Mutating a nanobody against CLIP-associating protein 1-like

The target is CLIP-associating protein 1-like from Hyalella azteca, possibly a single domain of it: MEEFIPLMLTTDTRKKITIGCDLLKYISDPANSIECDDIGRVIDGIVPWMQNSNFKVSTQGLEVMCALVERMKEDFRPYLSGVLPPTIDRLGV

The starting binder is a nanobody (VHH): DVQLVESGGGLVQPGGSLRLSCAASESIANIVLLAWYRQGPGEQRELVAVILESLSTAYADSVKGRFTISRDNAKNMVYLLMSNLRPEDTAVYYCNRSPGAPWGQGTQVTVSS

Co-folded model of the target and the binder:
Amino acid sequence: MEEFIPLMLTTDTRKKITIGCDLLKYISDPANSIECDDIGRVIDGIVPWMQNSNFKVSTQGLEVMCALVERMKEDFRPYLSGVLPPTIDRLGV
Amino acid sequence: DVQLVESGGGLVQPGGSLRLSCAASESIANIVLLAWYRQGPGEQRELVAVILESLSTAYADSVKGRFTISRDNAKNMVYLLMSNLRPEDTAVYYCNRSPGAPWGQGTQVTVSS
Repeated sequence: MEEFIPLMLTTDTRKKITIGCDLLKYISDPANSIECDDIGRVIDGIVPWMQNSNFKVSTQGLEVMCALVERMKEDFRPYLSGVLPPTIDRLGV
Repeated sequence: DVQLVESGGGLVQPGGSLRLSCAASESIANIVLLAWYRQGPGEQRELVAVILESLSTAYADSVKGRFTISRDNAKNMVYLLMSNLRPEDTAVYYCNRSPGAPWGQGTQVTVSS
């Protein structure tokens, strides 16, 4: 999973969408390992995508985060505090 | 399962170049992530470069501007073009599709004056 961290640094919206599609495909396939020394870095990299003003990018960020939650299940619990405020802000306003 | 076999390593002088190859036993066209890793003496294996199905690439800071990863889906090959090699690039280099997949034997790169 840490292999995606340097790819998430792009500022190009078209590349964000492309990388997001690949990331979602990777996570959604149970044959692919989501092992990572610090999955928190991956999660932190996805949060800004959820907050992006471009609807396609923000939707992709939400889909990726949902897929990651489904794979991690209870292991995701320590990261909820970093993810919930951005999600609530987009819905609650 | 896809088998990945690394080759192209050798002894090279500082400033030299090598191209590593990774041959796949099956199609790589639908493999989302392919990467090169390396492990130096007494060190942990580290990510060197990554290429996605979409052809997006990224590199470790230590190799940016010197190394180029590529994939040829038609030939089922992944390459690592290494230039301006330094002694600290000395390692066994591995190609893999995921850290959870079986590791090959790797290919030794030695950079020595």

The site is mostly helical. It includes the target's nonpolar Phe4, Pro6, Leu7 and Ile19, along with Tyr26, Lys25 and the acidic Glu2, Glu3 and Asp22. A neighboring loop carries Asn32, Ser33, Glu35 and Asp37. Residues are numbered sequentially along each chain, without an antibody numbering scheme.

Nothing here is measured: the structures are modelled, and each effect comes from comparing the computed interfaces. Every variant is made from the best design so far, called the parent, and compared with it.

1. What happens with leucine in place of the binder's Val32 and Ser56, and valine in place of Ala58? Val32, in CDR1, touches the target's Asp22, Lys25 and Tyr26. In CDR2, Ser56 meets the target's Ile19, and Ala58 its Pro6 and Leu7. Result: Predicted binding is greatly reduced, and the parent stays. The model cannot place the variant reliably, so no contacts explain the loss. All three side chains grow, but any of them could be responsible.

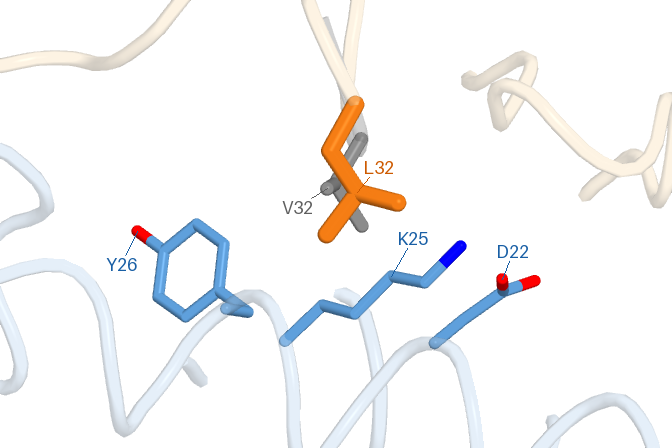
Leucine in place of Val32 near the target's Asp22, Lys25 and Tyr26, with the old side chain gray, the new one orange and target residues blue. Here and below, any dashes link polar atoms that lie close in one sampled model; some don't hold up in repeat predictions, and the text doesn't count them.

2. What about isoleucine in place of both Leu33 and Pro99, with glycine in place of Ser54? Leu33 (CDR1) rests against the target's Glu3, Phe4 and Tyr26, and Pro99 (CDR3) against Glu3. Ser54 (CDR2) hydrogen-bonds to the target's Asp22. Result: This variant is far less likely to bind, by the model, and is dropped. Its position on the target is uncertain. Glycine has no hydroxyl to offer Asp22, though the two isoleucines may matter as much.

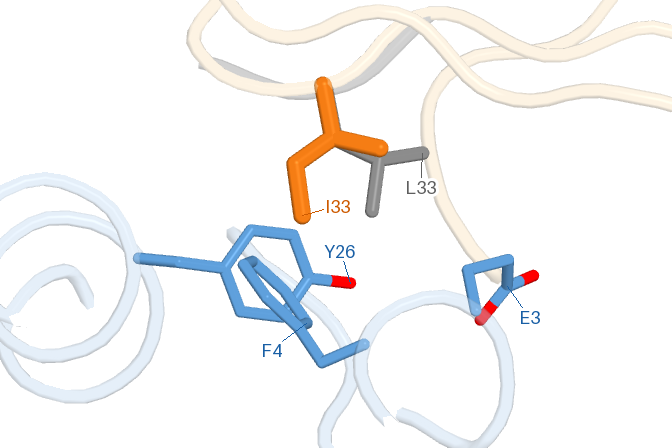
Isoleucine in place of Leu33, overlaid on the parent's pose, with the target's Glu3, Phe4 and Tyr26.

3. How does the binder fare with tyrosine in place of Leu52 and isoleucine in place of Ser56? Leu52, in CDR2, nestles among the target's Phe4, Leu7, Ile19 and Asp22, while Ser56 touches Ile19. Result: It is predicted to bind much worse, so the parent stands. No dependable pose emerges. Tyrosine may be too bulky for the space leucine fills, but its effect cannot be separated from isoleucine's.

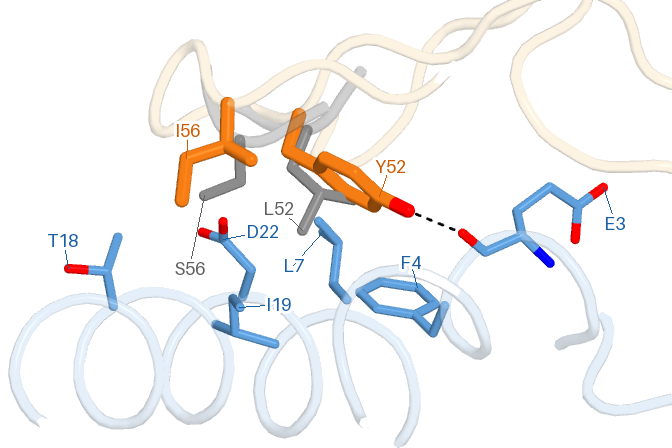
Tyrosine in place of Leu52 and isoleucine in place of Ser56, with the target's Phe4, Leu7, Ile19 and Asp22.

4. What does arginine in place of Ser54 do? The serine hydrogen-bonds to the target's Asp22 through both side chain and backbone. Result: Predicted binding is improved, and this variant becomes the parent. Arg54 keeps the backbone bond, forms a salt bridge with Asp22 and also lies along the target's Thr18 and Cys21. The gain probably comes from pairing opposite charges while covering more of the helix.

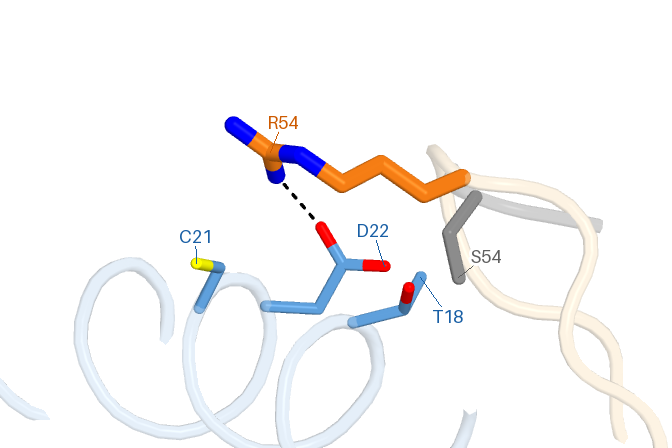
Arginine in place of Ser54, with the target's Thr18, Cys21 and Asp22.

5. What follows from valine in place of Leu52? The leucine contacts the target's Phe4, Leu7, Ile19 and Asp22. Result: This mutation alone is predicted to diminish binding sharply, and it is not kept. The model finds no convincing way to dock the variant. Valine is also hydrophobic, but it is shorter and branches nearer the backbone, which suggests that this spot needs leucine's shape.

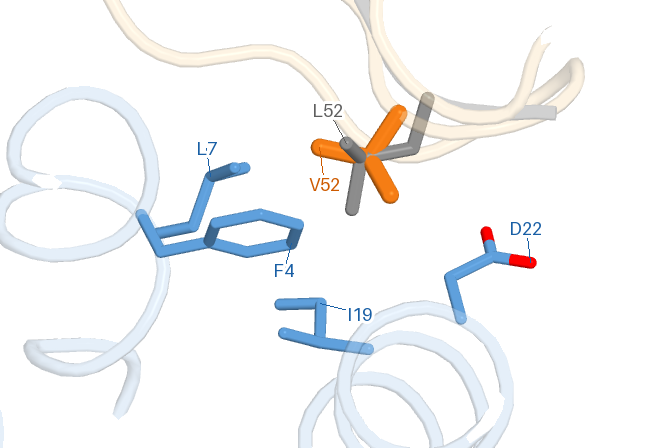
Valine in place of Leu52, overlaid on the parent's pose, with the target's Phe4, Leu7, Ile19 and Asp22.

6. How does CDR3 respond to arginine in place of Pro99 and asparagine in place of Gly100? Pro99 touches the target's Glu3, and Gly100 has no consistent partner. Result: The pair is predicted to boost binding, and both mutations are carried forward. Arg99 makes a salt bridge with the target's Glu2 and a backbone hydrogen bond to Glu3, while Asn100 only grazes its Ser33 and Glu35. A positive charge plausibly suits this acidic patch, although the two mutations share the credit.

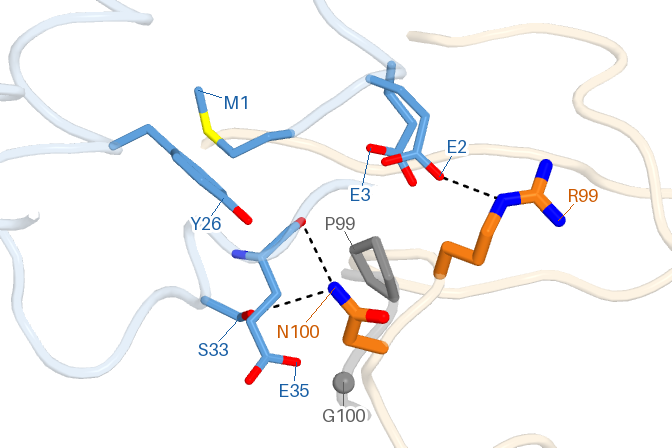
Arginine in place of Pro99 and asparagine in place of Gly100, with the target's Glu2, Glu3, Ser33 and Glu35.

7. What if two starting residues return, serine in place of Arg54 and glycine in place of Asn100? Arg54 pairs with the target's Asp22 and touches Thr18 and Cys21, while Asn100 skims the target's loop. Result: The variant is predicted to bind worse, and the parent remains. Ser54 still hydrogen-bonds to Asp22, Gly100 skims the same loop, and Arg99 gains a salt bridge with the target's Asp37. Losing Arg54 is the likelier cause, given variant 4.

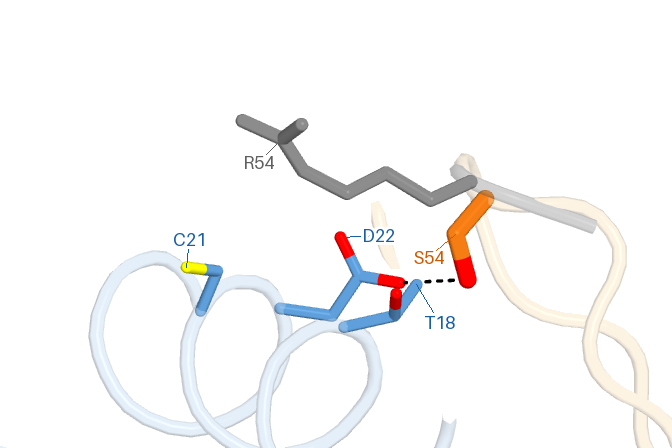
Serine in place of Arg54, with the target's Thr18, Cys21 and Asp22.

8. What comes of aspartate in place of Ser56, tyrosine in place of Ala58 and glycine in place of Ser98? Ser56 contacts the target's Ile19, and Ala58 its Pro6 and Leu7. Ser98, in CDR3, just brushes the target's Glu3 and Tyr26. Result: By the model, this variant is more likely to bind, and it becomes the parent. Asp56 keeps the Ile19 contact and hydrogen-bonds to the target's Thr18, despite sitting near the like-charged Asp22. Tyr58 lies against Pro6 and Leu7, and Gly98 makes little contact. Elsewhere, the binder's Asn30 gains a hydrogen bond to the target's Lys25, and its Val50 reaches Glu3. The new bonds and the ring's broad face may all contribute.

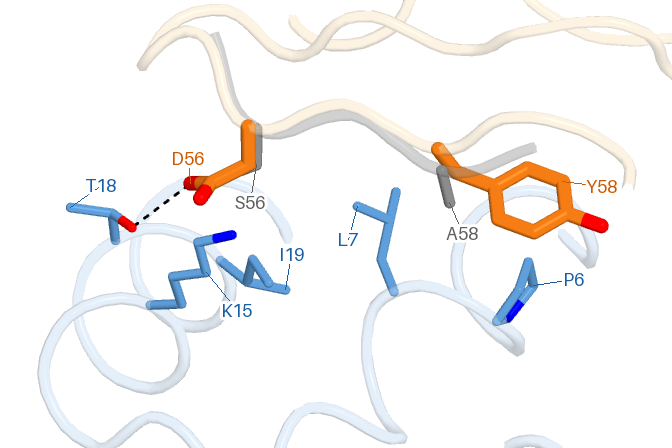
Aspartate in place of Ser56 and tyrosine in place of Ala58, with the target's Pro6, Leu7, Thr18 and Ile19.

9. What is the effect of proline in place of Arg54 and phenylalanine in place of Tyr58? Arg54 binds the target's Asp22 through its charge and backbone, and Tyr58 covers the target's Pro6 and Leu7. Result: Predicted binding falls steeply, and neither mutation is kept. Phe58 retains the tyrosine's contacts, but Pro54 hardly reaches Asp22. The binder's Asn30, Val32 and Leu52 also let go of the target's Lys25, Tyr26 and Ile19, respectively. Proline is the main suspect, having neither a charge nor a backbone NH to donate.

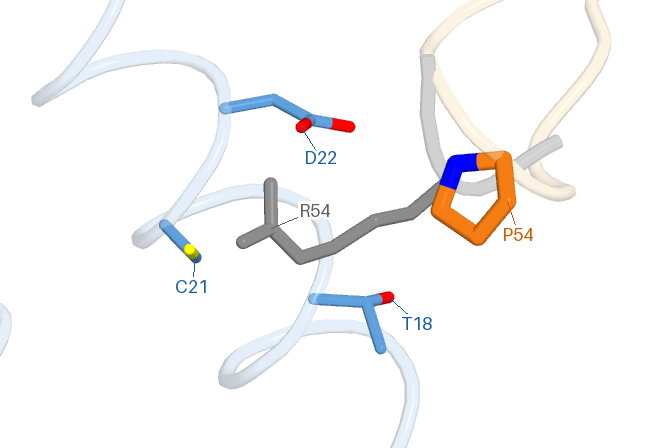
Proline in place of Arg54, with the target's Thr18, Cys21 and Asp22.

10. What happens with valine in place of Asn30 and phenylalanine in place of Leu52? Asn30, in CDR1, hydrogen-bonds to the target's Lys25, and Leu52 spans its Phe4, Leu7, Ile19 and Asp22. Result: The variant is predicted to bind far worse and is set aside. Val30 cannot make the side-chain hydrogen bond. Phe52 touches only Phe4 and Leu7, and the binder's Val50 loses Leu7. The ring may fit poorly, consistent with the other replacements of Leu52, though the lost bond could also matter.

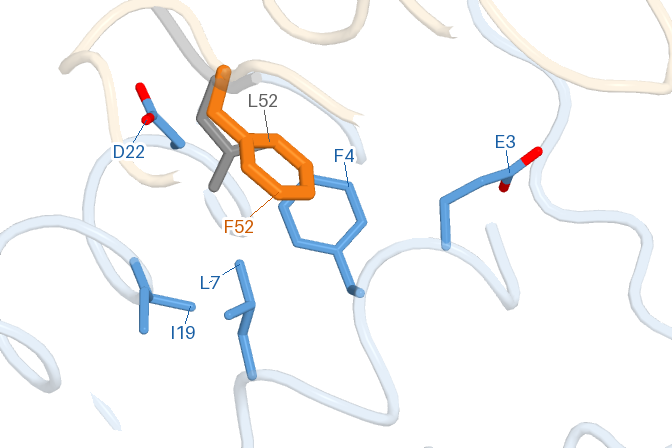
Phenylalanine in place of Leu52, with the target's Phe4, Leu7, Ile19 and Asp22.

11. What about histidine in place of Leu33, with asparagine in place of both Arg54 and Arg97? Leu33 touches the target's Glu3, Phe4 and Tyr26, Arg54 pairs with its Asp22, and Arg97 (CDR3) hydrogen-bonds to its Asn32. Result: Predicted binding is strongly reduced, so the parent is retained. The modelled pose is too uncertain to interpret. Removing positive charge near an acidic surface and making a hydrophobic contact more polar could both hurt.

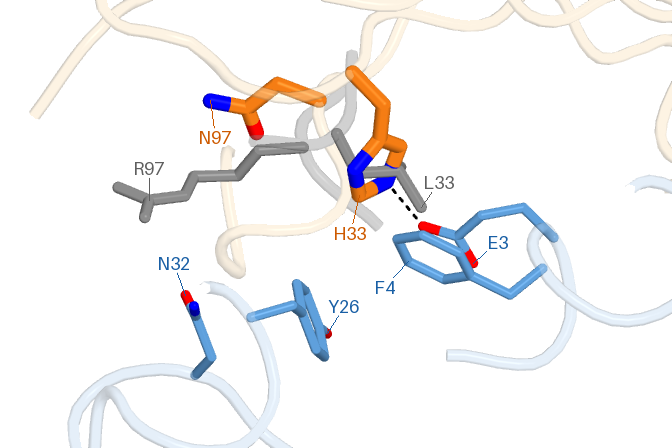
Histidine in place of Leu33 and asparagine in place of Arg97, with the target's Glu3, Phe4, Tyr26 and Asn32.

12. How does the design fare with glutamate in place of Arg54 and threonine in place of Arg99? Arg54 forms a salt bridge with the target's Asp22, and Arg99 does so with its Glu2 and Asp37. Result: It is less likely to bind, by the model, and the parent stays. Both positions keep their backbone hydrogen bonds, and Thr99 hydrogen-bonds to Glu2. However, the salt bridges vanish, Glu54 puts negative charge beside Asp22, and the binder's Asn30 loses the target's Lys25. Poorer charge matching is a likely explanation.

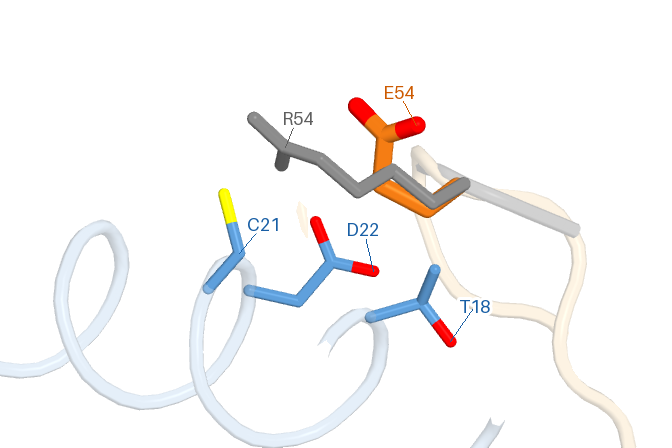
Glutamate in place of Arg54, with the target's Thr18, Cys21 and Asp22.

13. What do asparagine in place of Leu33, methionine in place of Asp56 and histidine in place of Tyr58 do together? Leu33 meets the target's Glu3, Phe4 and Tyr26. Asp56 bonds to its Thr18 and touches Ile19, while Tyr58 covers Pro6 and Leu7. Result: They are predicted to diminish binding greatly, and all are discarded. Asn33 loses Glu3, and Met56 contacts the target's Lys15, Thr18 and Ile19 without the hydrogen bond. His58 keeps the tyrosine's partners, and the binder's Val32 gains Phe4. These modest shifts do not fully explain the drop, though polar asparagine may suit its aromatic neighbors poorly.

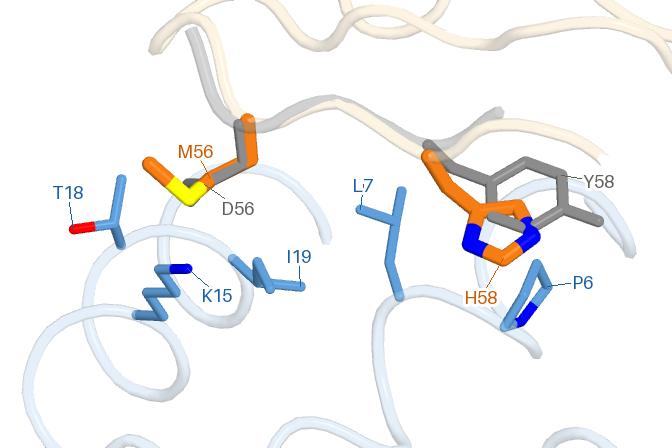
Methionine in place of Asp56 and histidine in place of Tyr58, with the target's Pro6, Leu7, Lys15, Thr18 and Ile19.

14. What does lysine in place of Arg97 do? The arginine hydrogen-bonds to the target's Asn32. Result: Predicted binding is essentially unchanged, and the parent keeps its arginine. Lys97 preserves the charge but has no lasting contact with the target, so the bond to Asn32 seems to contribute little.

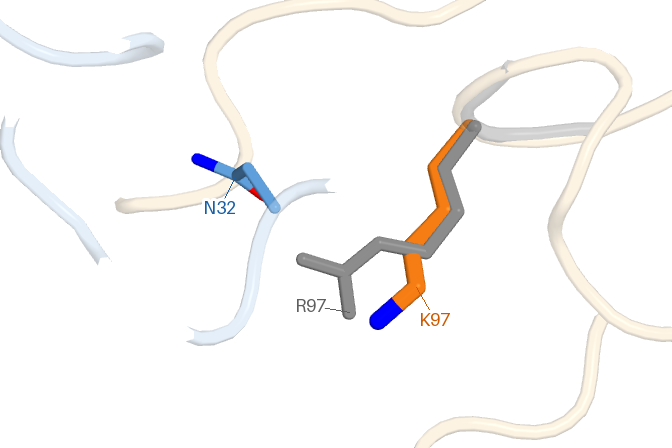
Lysine in place of Arg97, with the target's Asn32.

15. What follows from glutamine in place of Glu53? This CDR2 glutamate forms a salt bridge with the target's Lys25 but also lies near its negatively charged Asp22. Result: The variant is predicted to bind about as well as the parent, which stays. Gln53 hydrogen-bonds to Lys25, while the binder's Asn30 stops doing so. Giving up the attraction to Lys25 may roughly cancel the relief from repelling Asp22.

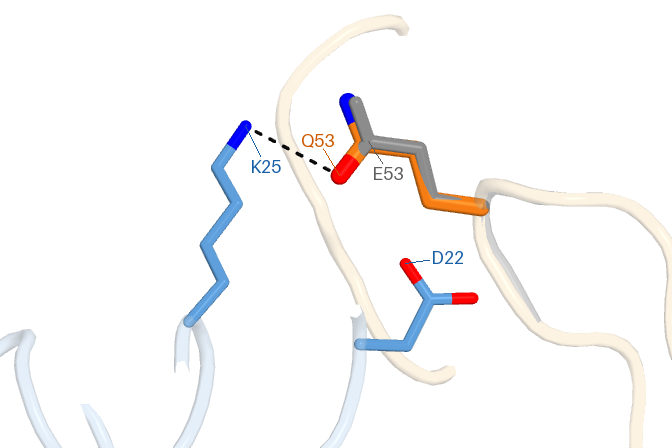
Glutamine in place of Glu53, with the target's Asp22 and Lys25.

16. What happens with isoleucine in place of Arg54 and asparagine in place of Arg99? Arg54 pairs with the target's Asp22, and Arg99 with its Glu2 and Asp37. Result: By the model, the variant is much less likely to bind, and it is not adopted. Asn99 hydrogen-bonds to Glu2 and Glu3, and Ile54 touches Thr18 and Asp22, but the salt bridges and the backbone bond to Asp22 disappear. The binder's Asn30, Val50 and Leu52 lose the target's Lys25, Leu7 and Ile19, respectively. This wider loosening, also seen with Pro54, may explain why the loss exceeds that of variant 12.

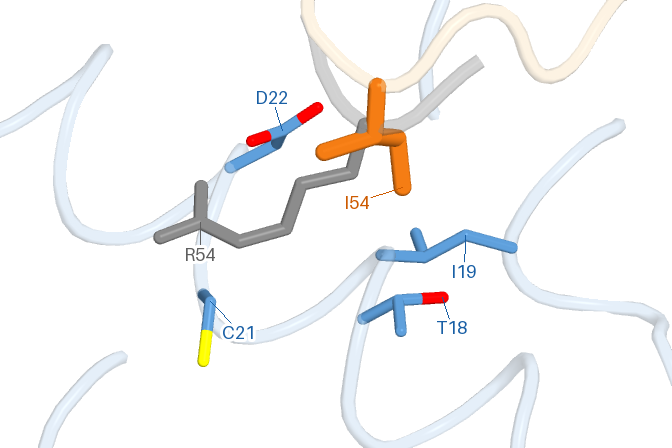
Isoleucine in place of Arg54, with the target's Thr18, Ile19, Cys21 and Asp22.

The best design overall is variant 8, which carries Arg54, Asp56, Tyr58, Gly98, Arg99 and Asn100. It has a confidently modelled interface and is predicted to bind far better than the starting nanobody: DVQLVESGGGLVQPGGSLRLSCAASESIANIVLLAWYRQGPGEQRELVAVILERLDTYYADSVKGRFTISRDNAKNMVYLLMSNLRPEDTAVYYCNRGRNAPWGQGTQVTVSS

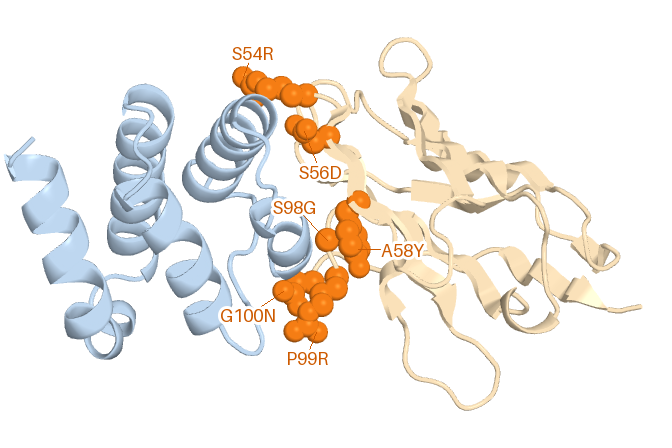
The final complex, with the target pale blue, the binder pale orange and side chains that differ from the start as orange spheres.

For this target, the predictions favor a closely fitted hydrophobic center with positive charges around it. The clearest preferences are leucine at binder position 52, against the target's Phe4, Leu7 and Ile19, and arginine at 54, engaging Asp22 through both side chain and backbone. Arginine at 99, facing the target's Glu2, Glu3 and Asp37, also appears favorable. So do the binder's Leu33 against Phe4 and Tyr26, Asp56 bonding to Thr18, and Tyr58 over Pro6 and Leu7, although none of these four was tested alone. The binder's framework residues Tyr37 and Leu47 meet Glu3 in both the starting and final designs, but were never varied.

The model tolerates glutamine at binder position 53 and lysine at 97. It argues against shrinking Leu52 or giving up Arg54 and, less directly, against aromatic rings at 52, polar residues at 33 and the loss of positive charge at 99.